Interviewer: An arginine on an exposed strand, flanked by charged loops and aromatic side chains, marks this site on a response regulator receiver protein from Parvarchaeum.

The target sequence is: MRNTDITAEPGKEFVFRLKDGKEVGRAGTLNGFESLIRTLPSDSLEFHNNGKHFSAWLRYLKQDKIANAFDRIDSKGELLRKDLLNAIKLNKL

The starting nanobody is: QVQLQESGGGLVQAGGSLRLSCAASRSISDFYWLNWYRQPPGMQRELVATITSDGSITYADSVKGRFTISRDRARNTVYLQMNSLKPEDTGVYYCNAIPLLFPYLAGGEYWGQGTQVTVSS

Predicted structure:
Amino acid sequence: MRNTDITAEPGKEFVFRLKDGKEVGRAGTLNGFESLIRTLPSDSLEFHNNGKHFSAWLRYLKQDKIANAFDRIDSKGELLRKDLLNAIKLNKL
Amino acid sequence: QVQLQESGGGLVQAGGSLRLSCAASRSISDFYWLNWYRQPPGMQRELVATITSDGSITYADSVKGRFTISRDRARNTVYLQMNSLKPEDTGVYYCNAIPLLFPYLAGGEYWGQGTQVTVSS
């Protein structure tokens, strides 16, 4: 059987939110997480990056290289999106 | 475990007022977001009002100027004061709480069972 996408346990999915708590997306897998980072509002990405939520969840998934790269990213707006996606691409291996 | 219990719903004529309460079984200081949602008949839930742990408040555009969210930390209760009610405000109103710790995890949020609000013309 081929390896599948890295998957969170039930109840441990990542919920993307805006500052007011509104859910704008939900990812149960690393590939789903990457896909949502590509498309969701940059305000949500900034909220979660500022709170170190992404890196904490990635460490739960044992994705320490990606998490460490995320911890070094402090950009905003569309540059943040680009930096996060590049960090995933470069560290997935 | 956290229990959230809404109360204060009912039938009211357009232009009237209601005050909803949400009592929590533990300290509301443990939560980053305390929210009111509503579900109109046949529609999906929509966010109505938010108060954060540091006191920031946000409202949906459809209720601004008519609804007020507040909290009483001593009584572990969140309120929604609803004035100038319209028939389109009809729905089930839910209290929702999301913890300070791990606000990004799906299994960490809590919901009440809801209270019905019906606004007649």

How do they meet?

Designer: That arginine is target R17, numbering each chain sequentially rather than by an antibody scheme. The nanobody's CDR3 loop runs along target residues 11 to 17, while CDR1 and CDR2 meet the loop around target D20. All structures and outcomes here are computed, not measured.

Interviewer: What happens with W33F and I98V in the nanobody?

Designer: The predicted effect is neutral, so the starting design stays. In CDR1, F33 keeps tryptophan's packing against target K19, D20, G21 and F47, but loses the R17 contact and the hydrogen bonds to the K19 and D20 backbone. In CDR3, the shorter V98 still reaches target R17.

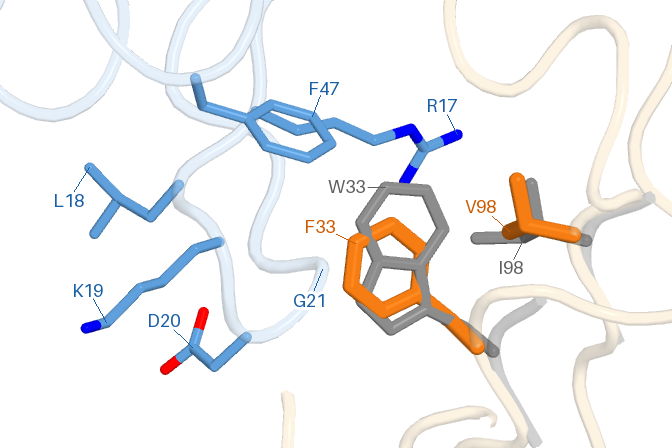
W33F and I98V near target R17, K19, D20 and F47, with old side chains gray, new ones orange and target residues blue. In every panel, a dashed line is a polar contact in that particular model; the text follows the consensus of the predictions, so the two can differ.

Interviewer: And I98V with G108L?

Designer: This mutant is about level by the score and is not kept. Valine again rests against target R17, and CDR3 position 108 makes no lasting contact as either residue. Binder W33 loses its hydrogen bond to the target D20 backbone.

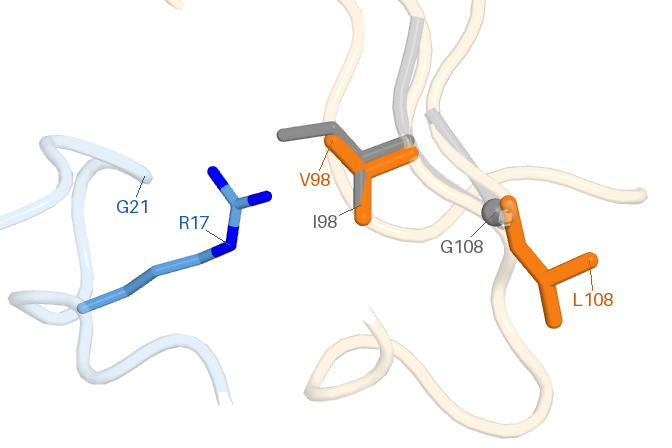
The I98V and G108L mutant, with target R17 and G21.

Interviewer: What about P103F and Y104F in CDR3?

Designer: The predicted effect is strongly negative, with no reliable placement of the nanobody. Originally, these residues hydrogen-bond through their backbones to target R17 and V15, and Y104 lies against target F14, H53 and W57. Losing proline's rigidity may unsettle that arrangement, though neither change is isolated.

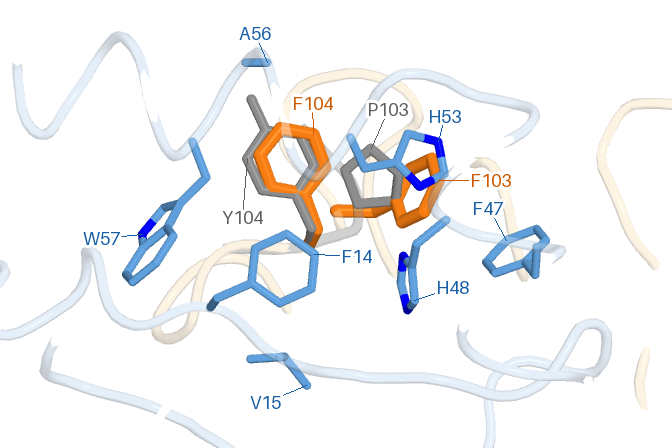
P103F and Y104F near target F14, V15, H53 and W57.

Interviewer: How do W33H and E109Q fare?

Designer: The mutant is far inferior by the score, and its pose is uncertain. Histidine offers less packing surface than W33, and glutamine lacks the charge behind the salt bridges from CDR3's E109 to target R17 and R26. Either loss could matter.

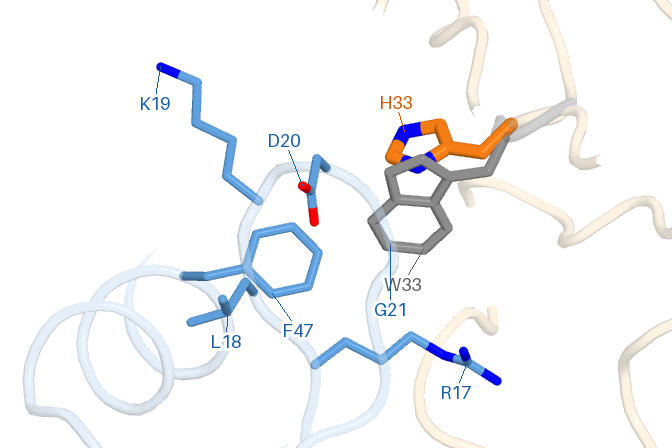
W33H beside target R17, K19, D20 and F47.

Interviewer: Suppose W33F comes with P99D.

Designer: That is far superior by the score and becomes the best design so far. F33 again covers the target's K19 to G21 loop and F47 without tryptophan's hydrogen bonds. CDR3 position 99 has no stable target contact before or after, so contacts don't explain the gain. W33F's earlier neutral pairing points toward P99D, but only by inference.

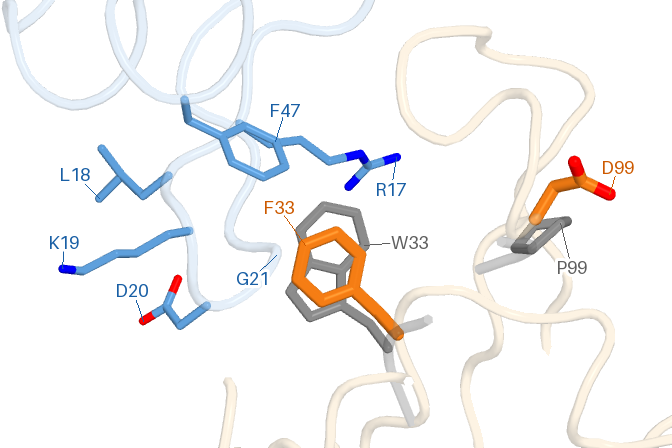
The W33F and P99D mutant, with target K19, D20, G21 and F47.

Interviewer: On that background, what do I57T and I98V do?

Designer: Their predicted effect is positive, and both carry forward. Position 57 in CDR2 stays off the interface, V98 keeps the contact with target R17, and the binder's framework L47 gains packing against target K22. Neither change can take sole credit.

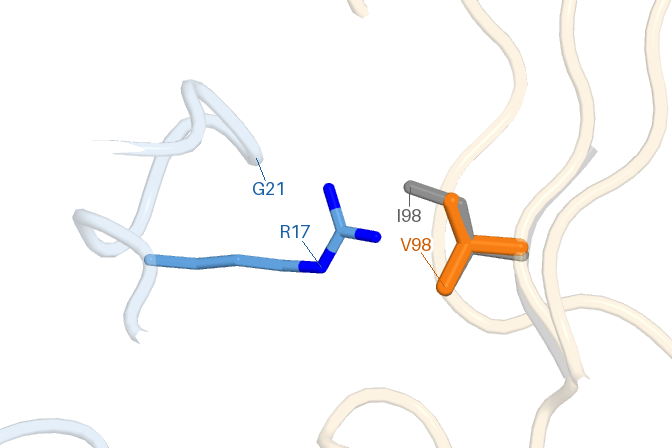
I98V beside target R17 and G21.

Interviewer: What about Y32W with L105S?

Designer: It is far inferior by the score to the best design so far, with no dependable pose. In that design, CDR1's Y32 leans on target F47, and CDR3's L105 on target K12. Tryptophan may crowd the first contact, while serine may be too small and polar for the second.

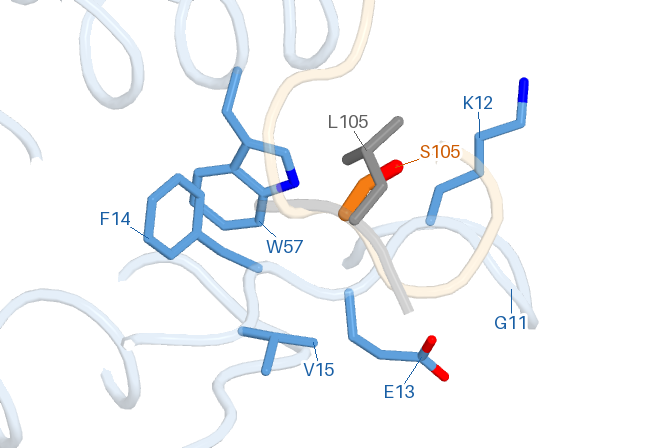
L105S near target K12, E13 and W57.

Interviewer: And T52M with G108L?

Designer: This mutant is superior by the score and becomes the best design so far. In CDR2, M52 only grazes target K19, as threonine does, and L108 finds no consistent partner. Binder P103 gains packing against target H53, while binder A106 loses it against target G11. Any benefit may be indirect, since the changed residues' contacts don't explain it.

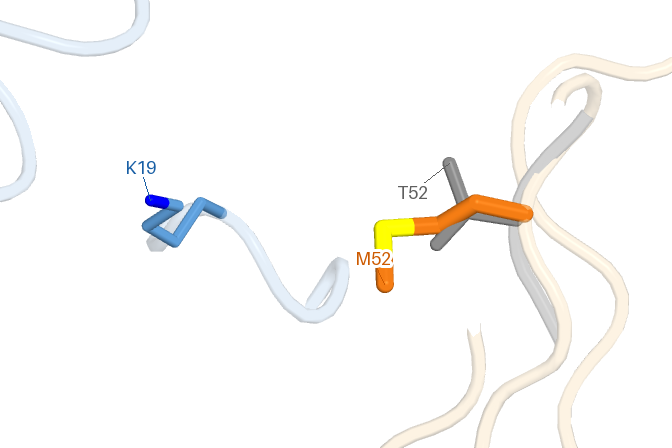
T52M beside target K19.

Interviewer: What follows from M52D and L105T?

Designer: A large negative predicted effect, and no trustworthy pose. Aspartate replaces a glancing contact with target K19 and brings negative charge toward a loop that also holds target D20. Threonine shortens the side chain lying against target K12. Repulsion and lost packing are both plausible.

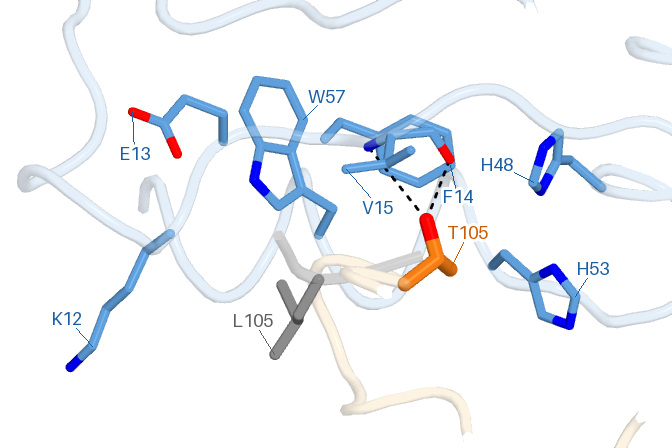
L105T with target K12, E13, F14 and W57.

Interviewer: How about Y104G and L105R?

Designer: The mutant is far inferior by the score and cannot be placed reliably. Glycine removes the ring that meets target F14, H53 and W57, and arginine puts positive charge where leucine meets target K12. Both could plausibly disrupt CDR3's fit.

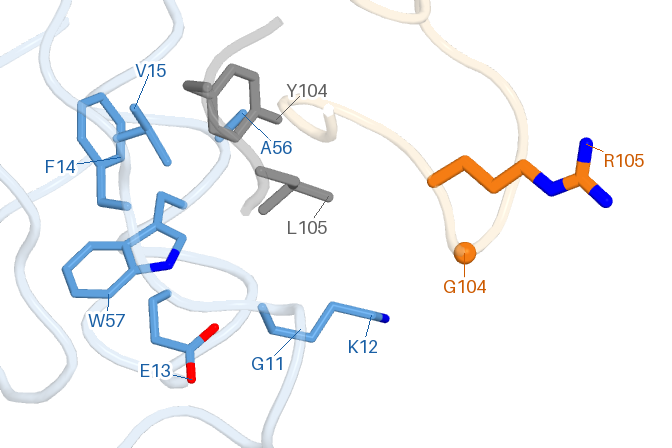
Y104G and L105R laid onto the earlier design's pose, near target K12, F14 and W57.

Interviewer: What do F33Y and E109D give?

Designer: The predicted effect is strongly negative. Y33 gains a hydrogen bond to the target K19 backbone but loses target F47. D109 keeps both salt bridges and remains near the like-charged target E23. Elsewhere, binder T50 loses packing against target D20, and binder A106 regains target G11. The lost packing may outweigh the gains, or the shorter acid may fit less well.

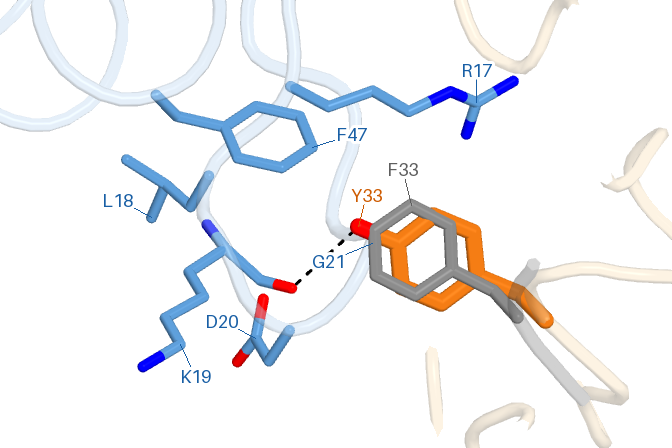
F33Y beside target K19, D20, G21 and F47.

Interviewer: And F33W with L105M?

Designer: By the score, that is inferior. Tryptophan recovers contact with target R17 and a hydrogen bond to the target K19 backbone, while methionine still lies against target K12. The contacts don't explain the decline, a reminder that adding them need not improve a design.

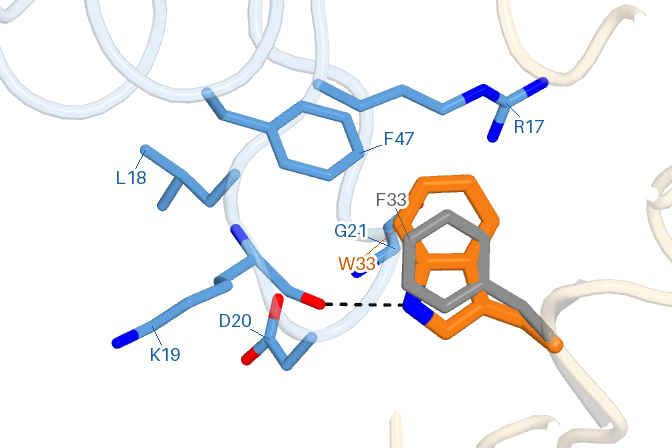
F33W beside target R17, K19 and F47.

Interviewer: What happens with Y104W and E109L?

Designer: This pair is far inferior by the score. W104 keeps tyrosine's contacts and adds target A56, although binder P103 loses target H53. L109 merely brushes target R17, E23 and R26. Losing the salt bridges probably costs more than relieving repulsion from E23 saves, but the larger ring may contribute.

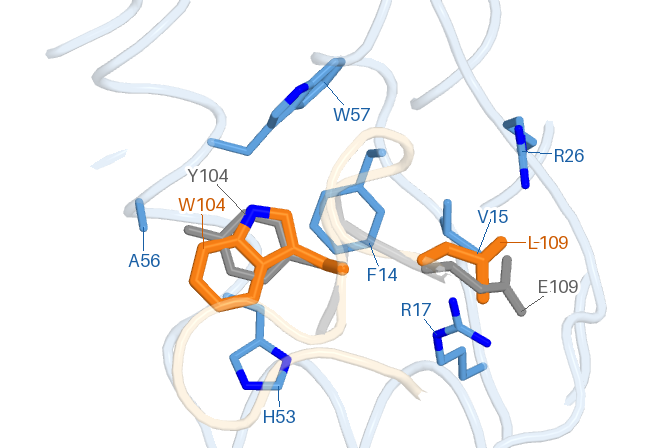
Y104W and E109L with target F14, R17, R26, H53 and W57.

Interviewer: What about V98D and A106W?

Designer: Their predicted effect is strongly negative, leaving no credible pose. V98 provides nonpolar packing against target R17, and aspartate might pay to shed water there despite its complementary charge. A106 sits against target E13 and pairs with its backbone, where tryptophan may be too bulky.

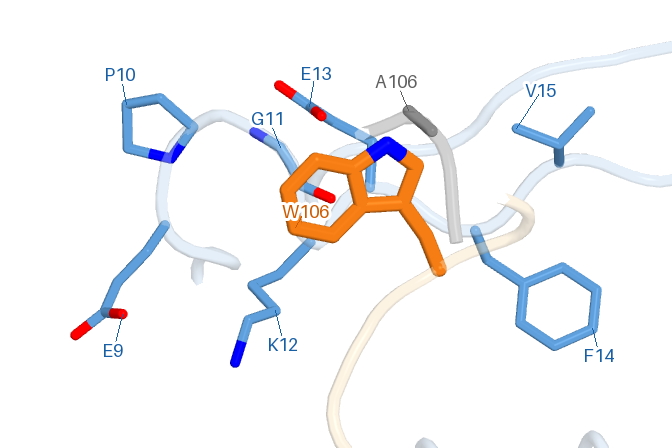
A106W laid onto the earlier design's pose, near target G11, K12 and E13.

Interviewer: And L105V with G107F?

Designer: The mutant is far inferior by the score. Valine trades leucine's packing against target K12 for faint contacts with target G11, K12, E13 and V15. F107 keeps the backbone hydrogen bond to target G11 and adds packing there and on K12. Valine may be too short, or the loop may need glycine's flexibility.

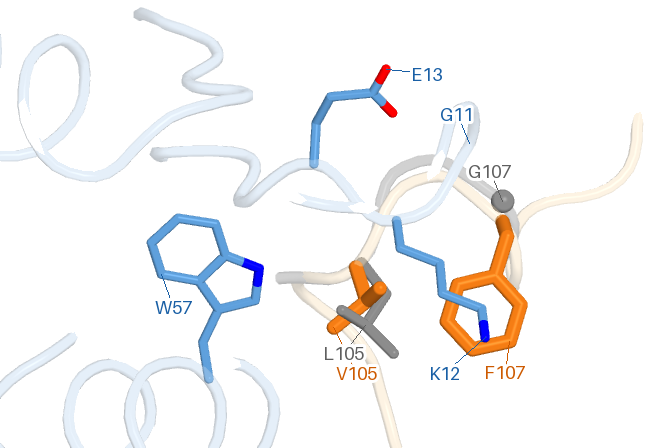
L105V and G107F near target G11, K12 and E13.

Interviewer: How do P103H and Y104F fare?

Designer: The predicted effect is negative. Both backbone hydrogen bonds survive, H103 adds packing against target F47 and a hydrogen bond to target H53, and F104 keeps its aromatic neighbours while adding target A56. These contacts don't account for the drop; proline's rigidity or tyrosine's hydroxyl may matter.

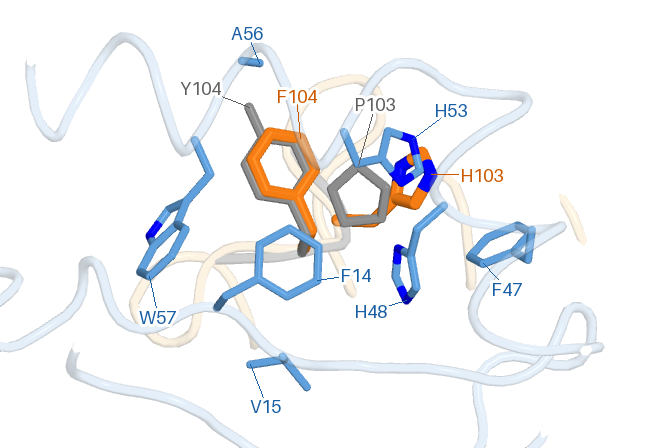
P103H and Y104F near target F47, H53, A56 and W57.

Interviewer: Which design is best overall?

Designer: The one carrying W33F, T52M, I57T, I98V, P99D and G108L. It is far superior to the start by the score, and its interface is confidently predicted.

Its sequence is: QVQLQESGGGLVQAGGSLRLSCAASRSISDFYFLNWYRQPPGMQRELVATIMSDGSTTYADSVKGRFTISRDRARNTVYLQMNSLKPEDTGVYYCNAVDLLFPYLAGLEYWGQGTQVTVSS

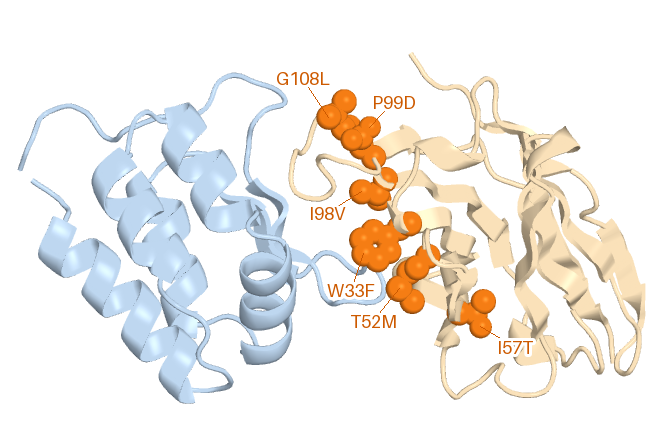
The final complex, target pale blue and binder pale orange, with side chains that differ from the start as orange spheres.

Interviewer: What does this target want from a binder?

Designer: The predictions favor a CDR3 whose backbone hydrogen-bonds to target G11, E13, V15 and R17. Along it, they favor proline at 103, tyrosine at 104 against the target's aromatic patch, leucine at 105 against target K12, and small residues at 106 and 107. Target R17 suits a compact nonpolar neighbour at binder position 98 and a glutamate at 109 that also reaches target R26.

Around the target's D20 loop, the favored binder places F33, L47, T50 and T58, with Y32 and F33 against target F47. Binder M52, T57, D99 and L108 accompany the gains with little or no direct contact.

Because the changes come in pairs, individual preferences remain inferences. Still, the predictions argue against removing the charge at 109 or the ring at 104, replacing P103 or L105, enlarging 106 or 107, or putting histidine or tyrosine at 33.